Biochemist: The target is a DUF2293 domain-containing protein from Brucellaceae, or possibly one domain of it: MAVSAKRRKDIAQALTLLAPRMPFYDAEQIREAASAPHMRALTAQNAVRLAALAYIRHIYTDYDKLRDEGLDKDSALYWINDQVIEILNQWSATKLMSDSDHSIIP

The starting antibody Fv, numbered sequentially along each chain, is: VH: EVQLVESGGGLVQPDGSLRLSCAVSGYSILGLTSWNWIRQTPGKGLEWVASVNGIGSTYYNPSVKGRITISRDGSKNTFYLQMNSLRAEDTAVYYCAKVSDVRGSRGLDVWGQGTLVTVSS VL: DIQLTQSPSSLSASVGDRVTITCRASKSLLLFRYNLLNWYQQKPGRAPKLLIYAASSLQSGVPSRFSGSGSGTDFTLTISSLQPEDFATYYCQQSRKLPSTFGQGTKVEIK

Predicted starting complex, target first:
């Protein structure tokens, strides 16, 4: 099902606000992921946050390799934390960090 | 130089509550690493209690899950351990500690001096 | 959970002696080419101090008489020539899997 023009615009605005130095290619991938049907109930900002953190995990960290070696989800997430934060700093995306976060990385 | 200073320890009654604080200087708690509470007793030795990382994810030892909450305040560069329903076995020296940001280390490279929590019986 | 068993529980040695302490893990600590086993020194009334990380890497500022070895499940801390300031308790810790766990400790006493 196609995402509305308003929703697509809201997602693009949220991405620019939250991650102003994100490279264009990564931004295209994250906009597409945040527009997925299973994210329709989320605010645009939360959809972008979830999509960006999931994208970084799979593209820029060892998460998938760690899971393939048999590490459980929590241990893998714990191990890759420095890799995620490195990317967030490069993107000036520290606003994706939150004081109320439990299980924010799917 | 990175420094961690615990506070909030003391004597507390069974089923009581206590909040520990760890003030961090010389490094942002929103940085590349994670922040931990470790406790030590004569009988059980060193035990990892809880962790919070720079993106706010929290992790708990199953032995304390449901009674203990780790949290942080980036504006104060401080993280906390809220302990509820305290039991005699929670009597320990509580340390806060930073995980090294050296790739592959995952060692606890900076520790506070510890704060004693005593749960009277 | 991964259990760590240290041996011996305590030992007495003289200044200048070579001291070895072992740590055995109930499961392999190898992860993505790292052996995620750390060693700490703790003196009475003080917090632990990181000595060795990733089984064999010396932490900055730690004397070269300390070394670590081992892989998988069997690890050793060695003090090549014991000094008076090395009188302490030593702990191993695994950081491969949550919950992170510690060995029971090895107390090193000067004869």
């Amino acid at each position: 099902m196609a995402v509305s023009a308003k929703r697509r615009k809201d997602i693009a605005q949220a991405l620019t606000l939250l991650a102003p130095r994100m490279p264009f290619y990564d931004a295209e991938q994250i906009r597409e992921a945040a527009s997925a049907p299973h994210m329709r109930a989320l605010t645009a900002q939360n959809a972008v946050r979830l999509a960006a953190l999931a994208y970084i995990r799979h593209i820029y960290t060892d998460y998938d390799k760690l899971r393939d070696e048999g590490l459980d989800k929590d241990s893998a997430l714990y191990w890759i934390n420095d890799q995620v934060i490195e990317i967030l700093n490069q993107w000036s995306a520290t606003k994706l960090m939150s004081d109320s976060d439990h299980s924010i990385i799917p | 130089e990175v420094q961690l200073v615990e506070s909030g320890g003391g004597l507390v009654q069974p089923d009581g509550s206590l909040r520990l604080s760890c003030a961090v200087s010389g490094y942002s708690i929103l940085g590349l690493t994670s922040w931990n509470w470790i406790r030590q007793t004569p009988g059980k030795g060193l035990e990892w209690v809880a962790s919070v990382n720079g993106i706010g994810s929290t992790y708990y030892n199953p032995s304390v899950k449901g009674r203990i909450t780790i949290s942080r305040d980036g504006s104060k560069n401080t993280f906390y351990l809220q302990m509820n329903s305290l039991r005699a076995e929670d009597t320990a020296v509580y340390y806060c500690a930073k995980v090294s940001d050296v790739r592959g280390s995952r060692g606890l490279d900076v520790w506070g001096q510890g704060t004693l929590v005593t749960v009277s019986s | 959970d991964i259990q760590l068993t240290q041996s011996p529980s305590s030992l007495s040695a003289s200044v200048g002696d070579r001291v070895t302490i072992t740590c055995r893990a109930s499961k392999s600590l190898l992860l993505f080419r790292y052996n995620l086993l750390n060693w700490y020194q703790q003196k009475p009334g003080r917090a632990p101090k990181l000595l060795i990380y990733a089984a064999s890497s010396l932490q900055s500022g730690v004397p070269s008489r300390f070394s670590g070895s081992g892989s998988g499940t069997d690890f050793t801390l060695t003090i090549s020539s014991l000094q008076p300031e090395d009188f302490a308790t030593y702990y191993c810790q695994q950081s491969r899997k949550l919950p992170s766990t510690f060995g029971q400790g090895t107390k090193v006493e000067i004869k």

Structural biologist: All the structures and binding outcomes here are computed predictions, and none is measured in an assay.

Biochemist: Is complex formation predicted to be favoured or disfavoured by heavy-chain R106H?

Structural biologist: Favoured, and it becomes the baseline. In CDR-H3, the arginine only grazes the target's Y78, W79 and D82, whereas histidine settles against W79. A compact ring may suit that tryptophan better than a long, flexible side chain. Heavy-chain I55 loses touch with target I105.

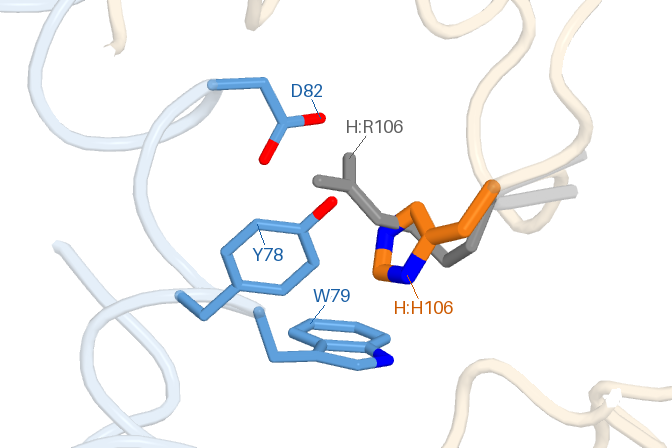
Heavy-chain R106H beside target Y78, W79 and D82, with the old side chain gray, the new one orange and target residues blue. Here and below, any dashes link polar atoms that lie close in one sampled model; only those that persist from model to model count as bonds in the text.

Biochemist: Is the design a worse predicted binder after heavy-chain Y59F?

Structural biologist: No, it is predicted to bind better, so we keep F59. This CDR-H2 ring still lies against target D74 and Y78 and now reaches L77, a greasy neighbour that probably prefers it without the hydroxyl. Elsewhere, the backbones of heavy-chain L32 and I55 gain hydrogen bonds to target N81 and R49, respectively.

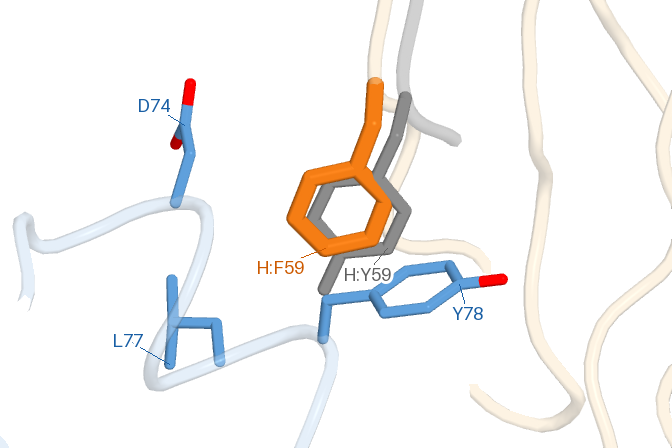
Heavy-chain Y59F with target D74, L77 and Y78.

Biochemist: Might the heavy-chain I55L variant be expected to bind more poorly?

Structural biologist: Yes, poorer binding is expected, so I55 stays. Leucine trades this CDR-H2 residue's contacts with target R49 and P106 for V84 and M97. Heavy-chain L32 also loses its hold on target N81 and E86, so moving the side chain's branch point may unsettle the neighbouring loop in this design.

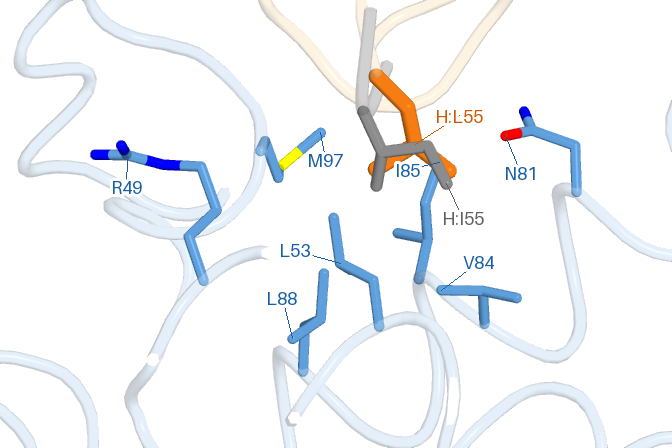
Heavy-chain I55L with nearby target residues, including R49, V84 and M97.

Biochemist: Would one expect light-chain L36R to bind less well than the baseline?

Structural biologist: Yes, weaker binding is predicted, and we keep the leucine. Either side chain rests on target W79 from CDR-L1, but arginine brings a charge that may be costly to bury there. The backbone hydrogen bonds to target N81 and R49 also go, despite a new salt bridge between heavy-chain R103 and target E86.

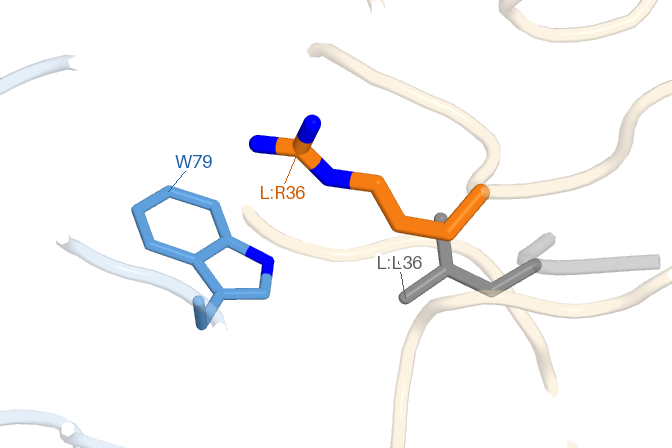
Light-chain L36R beside target W79.

Biochemist: Is heavy-chain F59Y + light-chain F32A a favourable change in the predictions?

Structural biologist: No, unfavourable, and both are dropped. Light-chain F32, in CDR-L1, spreads across target D62, K65, L66, E69 and W79, while alanine reaches only W79. The restored heavy-chain tyrosine holds target Y78 but lets go of D74 and L77. Tyrosine already fares worse there in round two, so the alanine need not be to blame.

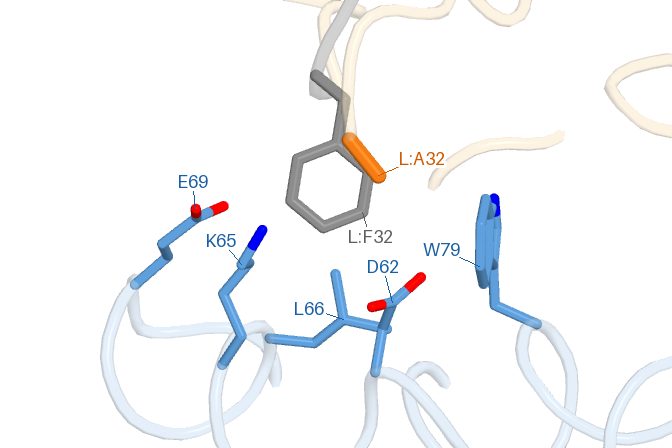
Light-chain F32A with target D62, K65, L66, E69 and W79.

Biochemist: What does heavy-chain G54M do to predicted affinity?

Structural biologist: It reduces it sharply, so the glycine stays. G54, in CDR-H2, just skirts target N81, I85 and M97. Methionine presses into V84, I85, L88 and M97, which sounds like a good hydrophobic match, but the binder shifts position and loses its backbone hydrogen bonds to target N81 and R49. I infer that the original fit leaves too little room.

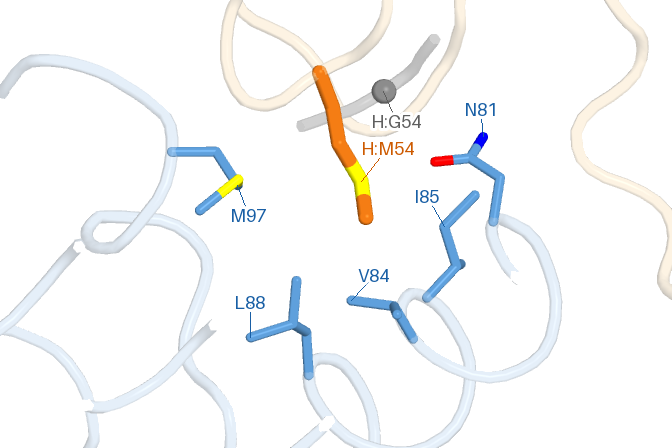
Heavy-chain G54M with target N81, V84, I85, L88 and M97.

Biochemist: Do the predictions have heavy-chain L32K + S34I favouring or disfavouring the complex?

Structural biologist: Favouring it, and the pair joins the baseline. Both sit in CDR-H1. Lysine keeps leucine's backbone hydrogen bond to target N81 and its contact with I85, while pairing its charge with E86. Isoleucine fills in against target Y78 and N81, which serine hardly reaches. Heavy-chain N36 also gains a hydrogen bond to target Y78, and heavy-chain R103 a salt bridge to D82. Either mutation, or both, could be responsible.

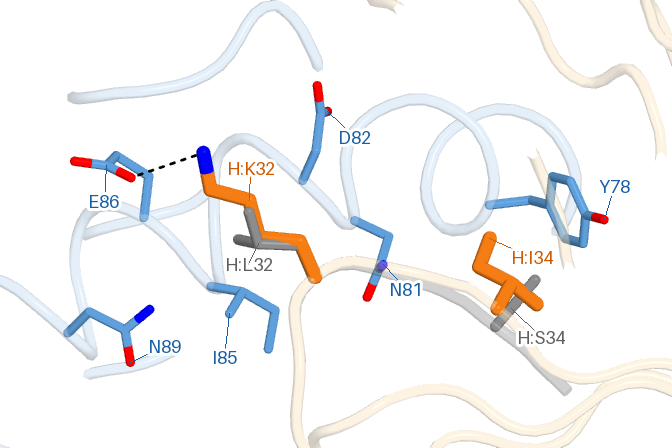
Heavy-chain L32K + S34I with nearby target residues, including Y78, N81, I85 and E86.

Biochemist: Does heavy-chain I55L + H106K make a worse modelled binder than this baseline?

Structural biologist: No, it is modelled to bind about the same, and the baseline stands. Isoleucine now lies against target I85 and M97, and leucine does likewise. Lysine takes over histidine's contacts with target Y78 and W79, so a ring seems dispensable there. The earlier cost of leucine may depend on its surroundings, or be offset by the lysine.

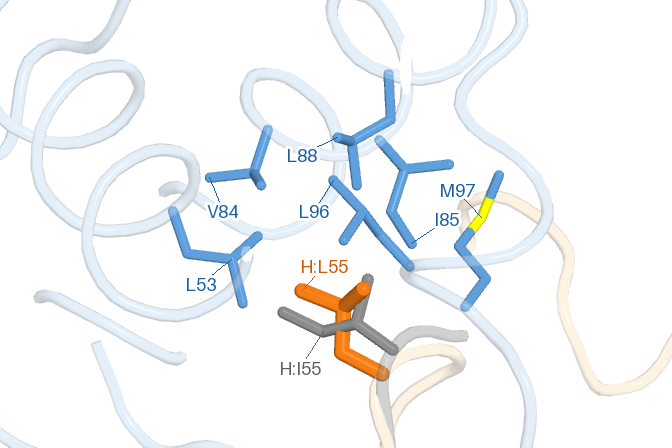
Heavy-chain I55L with nearby target residues, including I85 and M97.

Biochemist: Might light-chain F32T be expected to weaken binding?

Structural biologist: No, predicted binding is similar, and we stay with F32. Threonine gives up the ring's broad contact with target D62, K65, L66, E69 and W79, and its backbone hydrogen-bonds to E69 instead. That bond may compensate, or the large footprint may contribute less than its size suggests.

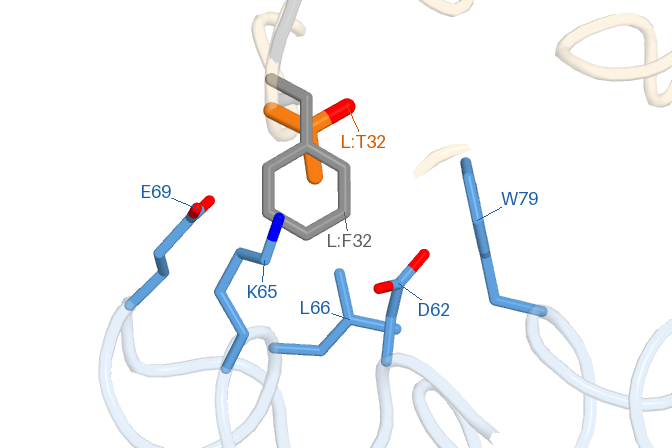
Light-chain F32T with target D62, K65, L66, E69 and W79.

Biochemist: Is weaker binding predicted for heavy-chain V102R?

Structural biologist: No, comparable binding is expected, and it is not adopted. Neither residue makes lasting contact with the target from this spot in CDR-H3, so the added charge has no evident partner. Heavy-chain I55 exchanges target M97 for L53.

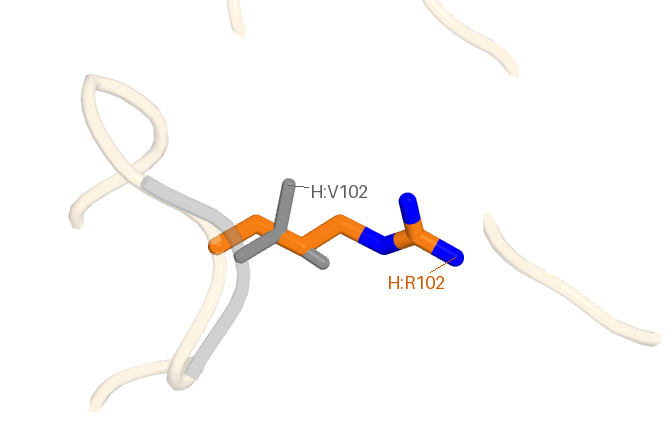
Heavy-chain V102R, with no target residue close enough to be drawn.

Biochemist: Is heavy-chain G31S predicted to be favourable for binding?

Structural biologist: It is neutral, so the baseline is unchanged. Glycine and serine alike only brush target I85 from CDR-H1. Heavy-chain K32 loses its salt bridge to target E86, while heavy-chain R103 gains contact with W79 and D82. Those changes may balance, or the bridge may matter little.

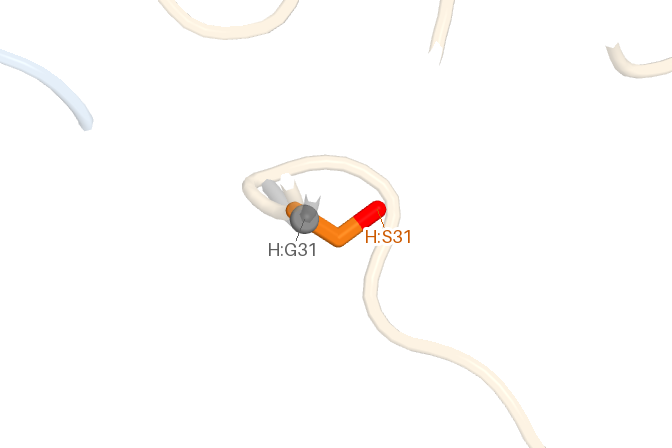
Heavy-chain G31S, with no target residue near enough to be shown.

Biochemist: What is heavy-chain K32W predicted to do to affinity?

Structural biologist: Reduce it, so we keep the lysine. Tryptophan preserves the backbone hydrogen bond to target N81 and covers I85, E86 and N89, but cannot form a salt bridge. A bulky, uncharged ring probably suits this partly acidic stretch of helix less well, even though it touches more of it.

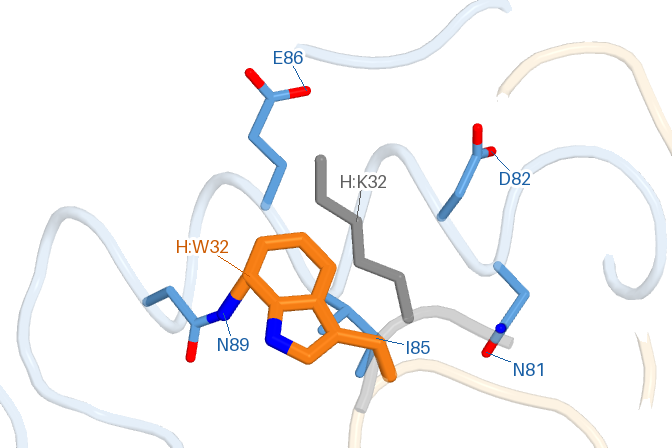
Heavy-chain K32W with target N81, D82, I85, E86 and N89.

Biochemist: Is the modelled complex favoured or disfavoured by heavy-chain K32Q + G104F?

Structural biologist: Disfavoured, and neither is kept. Glutamine retains the contacts with target N81 and I85 but lacks the charge to pair with E86. In CDR-H3, phenylalanine leans on target W79, which glycine scarcely meets, and light-chain Y34 loses that same tryptophan. Lost charge and crowding are both plausible causes, and this round cannot separate them.

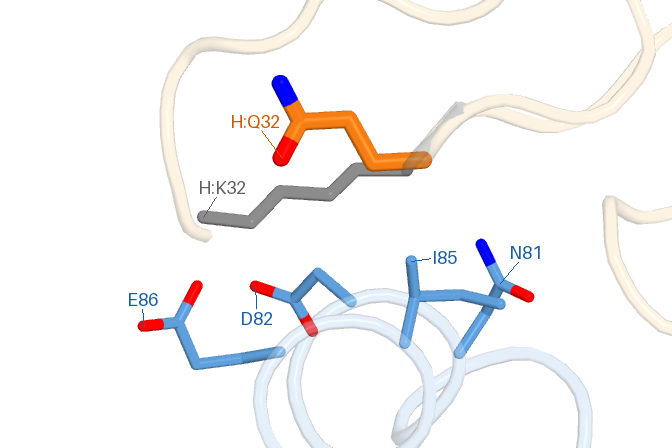
Heavy-chain K32Q with target N81, D82, I85 and E86.

Biochemist: Is predicted binding worse than the baseline's after heavy-chain N53A?

Structural biologist: No, it is about the same, and N53 remains. Alanine loses this CDR-H2 residue's hydrogen bond to target N81 but still nestles against it, and heavy-chain I55 picks up target V84. The bond appears expendable, perhaps because CDR-H1 also holds N81 through its backbone.

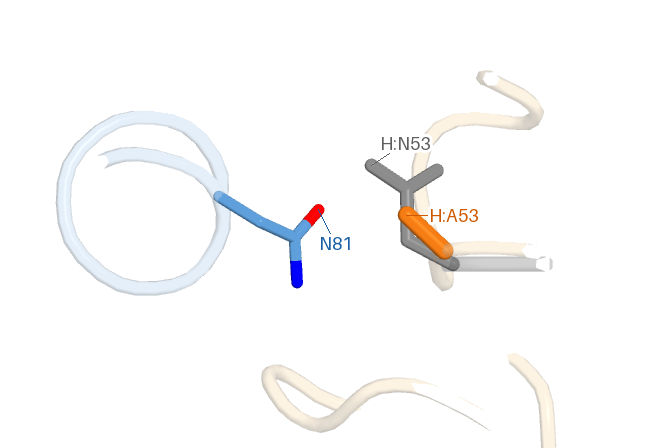
Heavy-chain N53A beside target N81.

Biochemist: Might the light-chain L98T variant be expected to bind more poorly?

Structural biologist: Yes, poorer binding is expected, so L98 stays. From CDR-L3, leucine fits against target D74, S75 and Y78. Threonine keeps the backbone hydrogen bond to S75 but loses that packing, which suggests that the longer nonpolar side chain matters in its own right.

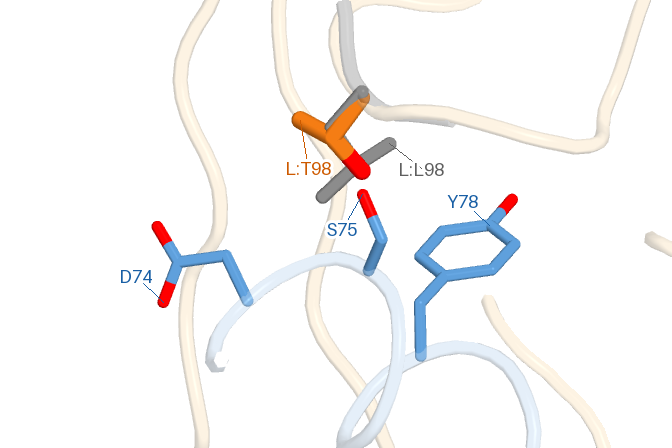
Light-chain L98T with target D74, S75 and Y78.

Biochemist: Would one expect heavy-chain K32R to bind less well than the baseline?

Structural biologist: No, comparable binding is predicted, and the lysine is retained. Arginine keeps the contacts with target N81 and I85, though not the salt bridge to E86. Since tryptophan does worse here, a flexible, positive side chain near the acidic surface may count for more than that particular bridge.

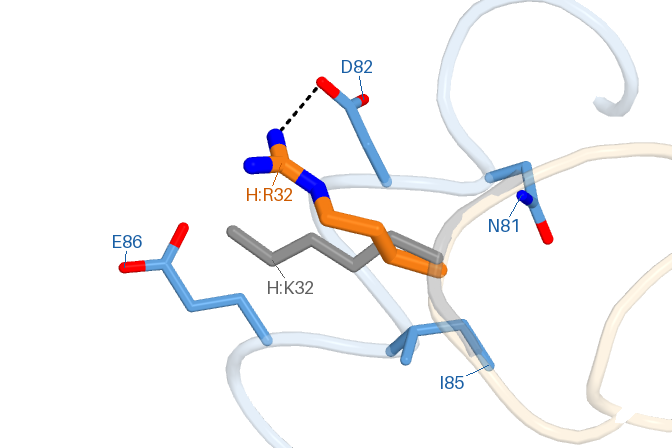
Heavy-chain K32R with target N81, D82, I85 and E86.

Biochemist: Do the predictions make light-chain K97R a favourable change?

Structural biologist: Neither favourable nor harmful, so K97 stays. Both side chains reach from CDR-L3 to form a salt bridge with D72 in a target loop. Arginine also touches target L71 and hydrogen-bonds to the backbone of G70, but these additions bring no clear predicted gain.

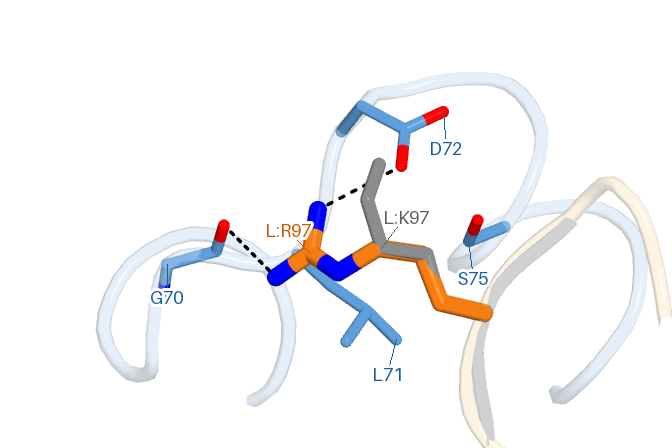
Light-chain K97R with target G70, L71, D72 and S75.

Biochemist: What does heavy-chain T33I + F59N do to computed affinity?

Structural biologist: It reduces it, and both are left out. In CDR-H1, isoleucine loses threonine's backbone hydrogen bond to target N81. The small, polar asparagine gives up the ring's packing against target D74, L77 and Y78, and the hydrogen bond from heavy-chain N36 to Y78 goes too. Either mutation could account for the decline.

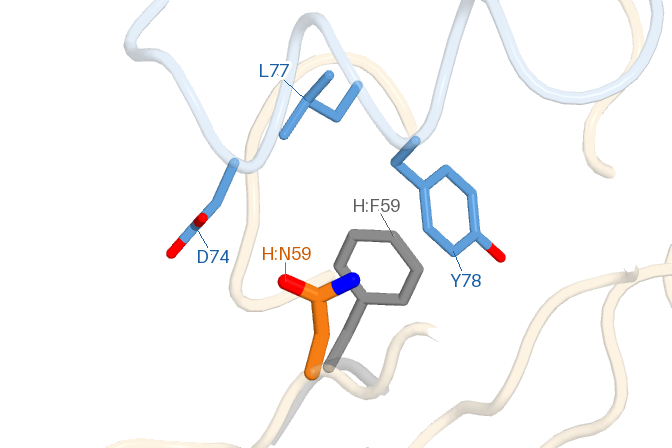
Heavy-chain F59N with target D74, L77 and Y78.

Biochemist: Which design comes out best overall?

Structural biologist: The baseline from round seven, carrying heavy-chain L32K + S34I + Y59F + R106H. It is predicted to bind far better than the starting design, although confidence in its modelled interface is only moderate. Its sequence is: VH: EVQLVESGGGLVQPDGSLRLSCAVSGYSILGKTIWNWIRQTPGKGLEWVASVNGIGSTFYNPSVKGRITISRDGSKNTFYLQMNSLRAEDTAVYYCAKVSDVRGSHGLDVWGQGTLVTVSS VL: DIQLTQSPSSLSASVGDRVTITCRASKSLLLFRYNLLNWYQQKPGRAPKLLIYAASSLQSGVPSRFSGSGSGTDFTLTISSLQPEDFATYYCQQSRKLPSTFGQGTKVEIK

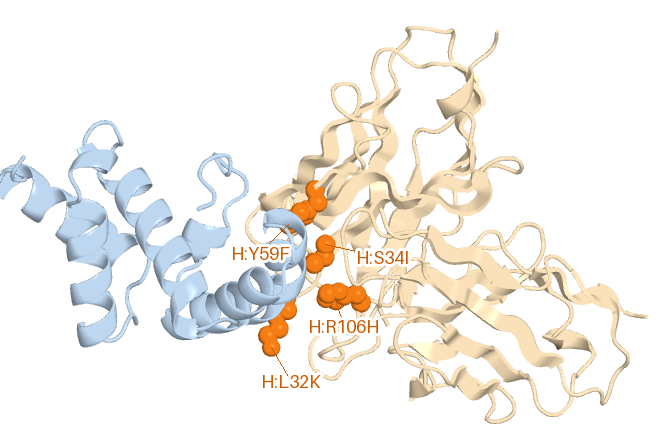
The whole final complex, with the target pale blue, the binder pale orange and side chains that differ from the start as orange spheres.

Biochemist: What does this target want from a binder?

Structural biologist: The predictions favour a close fit around the target helix bearing Y78, W79 and N81. On the Y78 side, they prefer phenylalanine at heavy-chain 59 and leucine at light-chain 98, with heavy-chain I34 and N36 completing the contact. Target W79 is surrounded by light-chain L31, Y34 and L36 and by heavy-chain 106, where histidine does better than arginine. Target N81 is held by the backbone of heavy-chain 32 and 33, and the nonpolar I85 and M97 meet heavy-chain I55.

The target's acidic residues are matched by positive side chains: lysine or arginine at heavy-chain 32 near E86, either one at light-chain 97 for D72, and heavy-chain R103 for D62 and D82. Light-chain 32 and heavy-chain 31, 53 and 102 tolerate the single substitutions tried.

Above all, the predictions favour keeping glycine at heavy-chain 54, where methionine displaces the binder. They also argue against arginine at light-chain 36, threonine at light-chain 98 and tryptophan at heavy-chain 32. Extra contact alone is a poor guide here, and the side chain's size and charge need to suit the spot.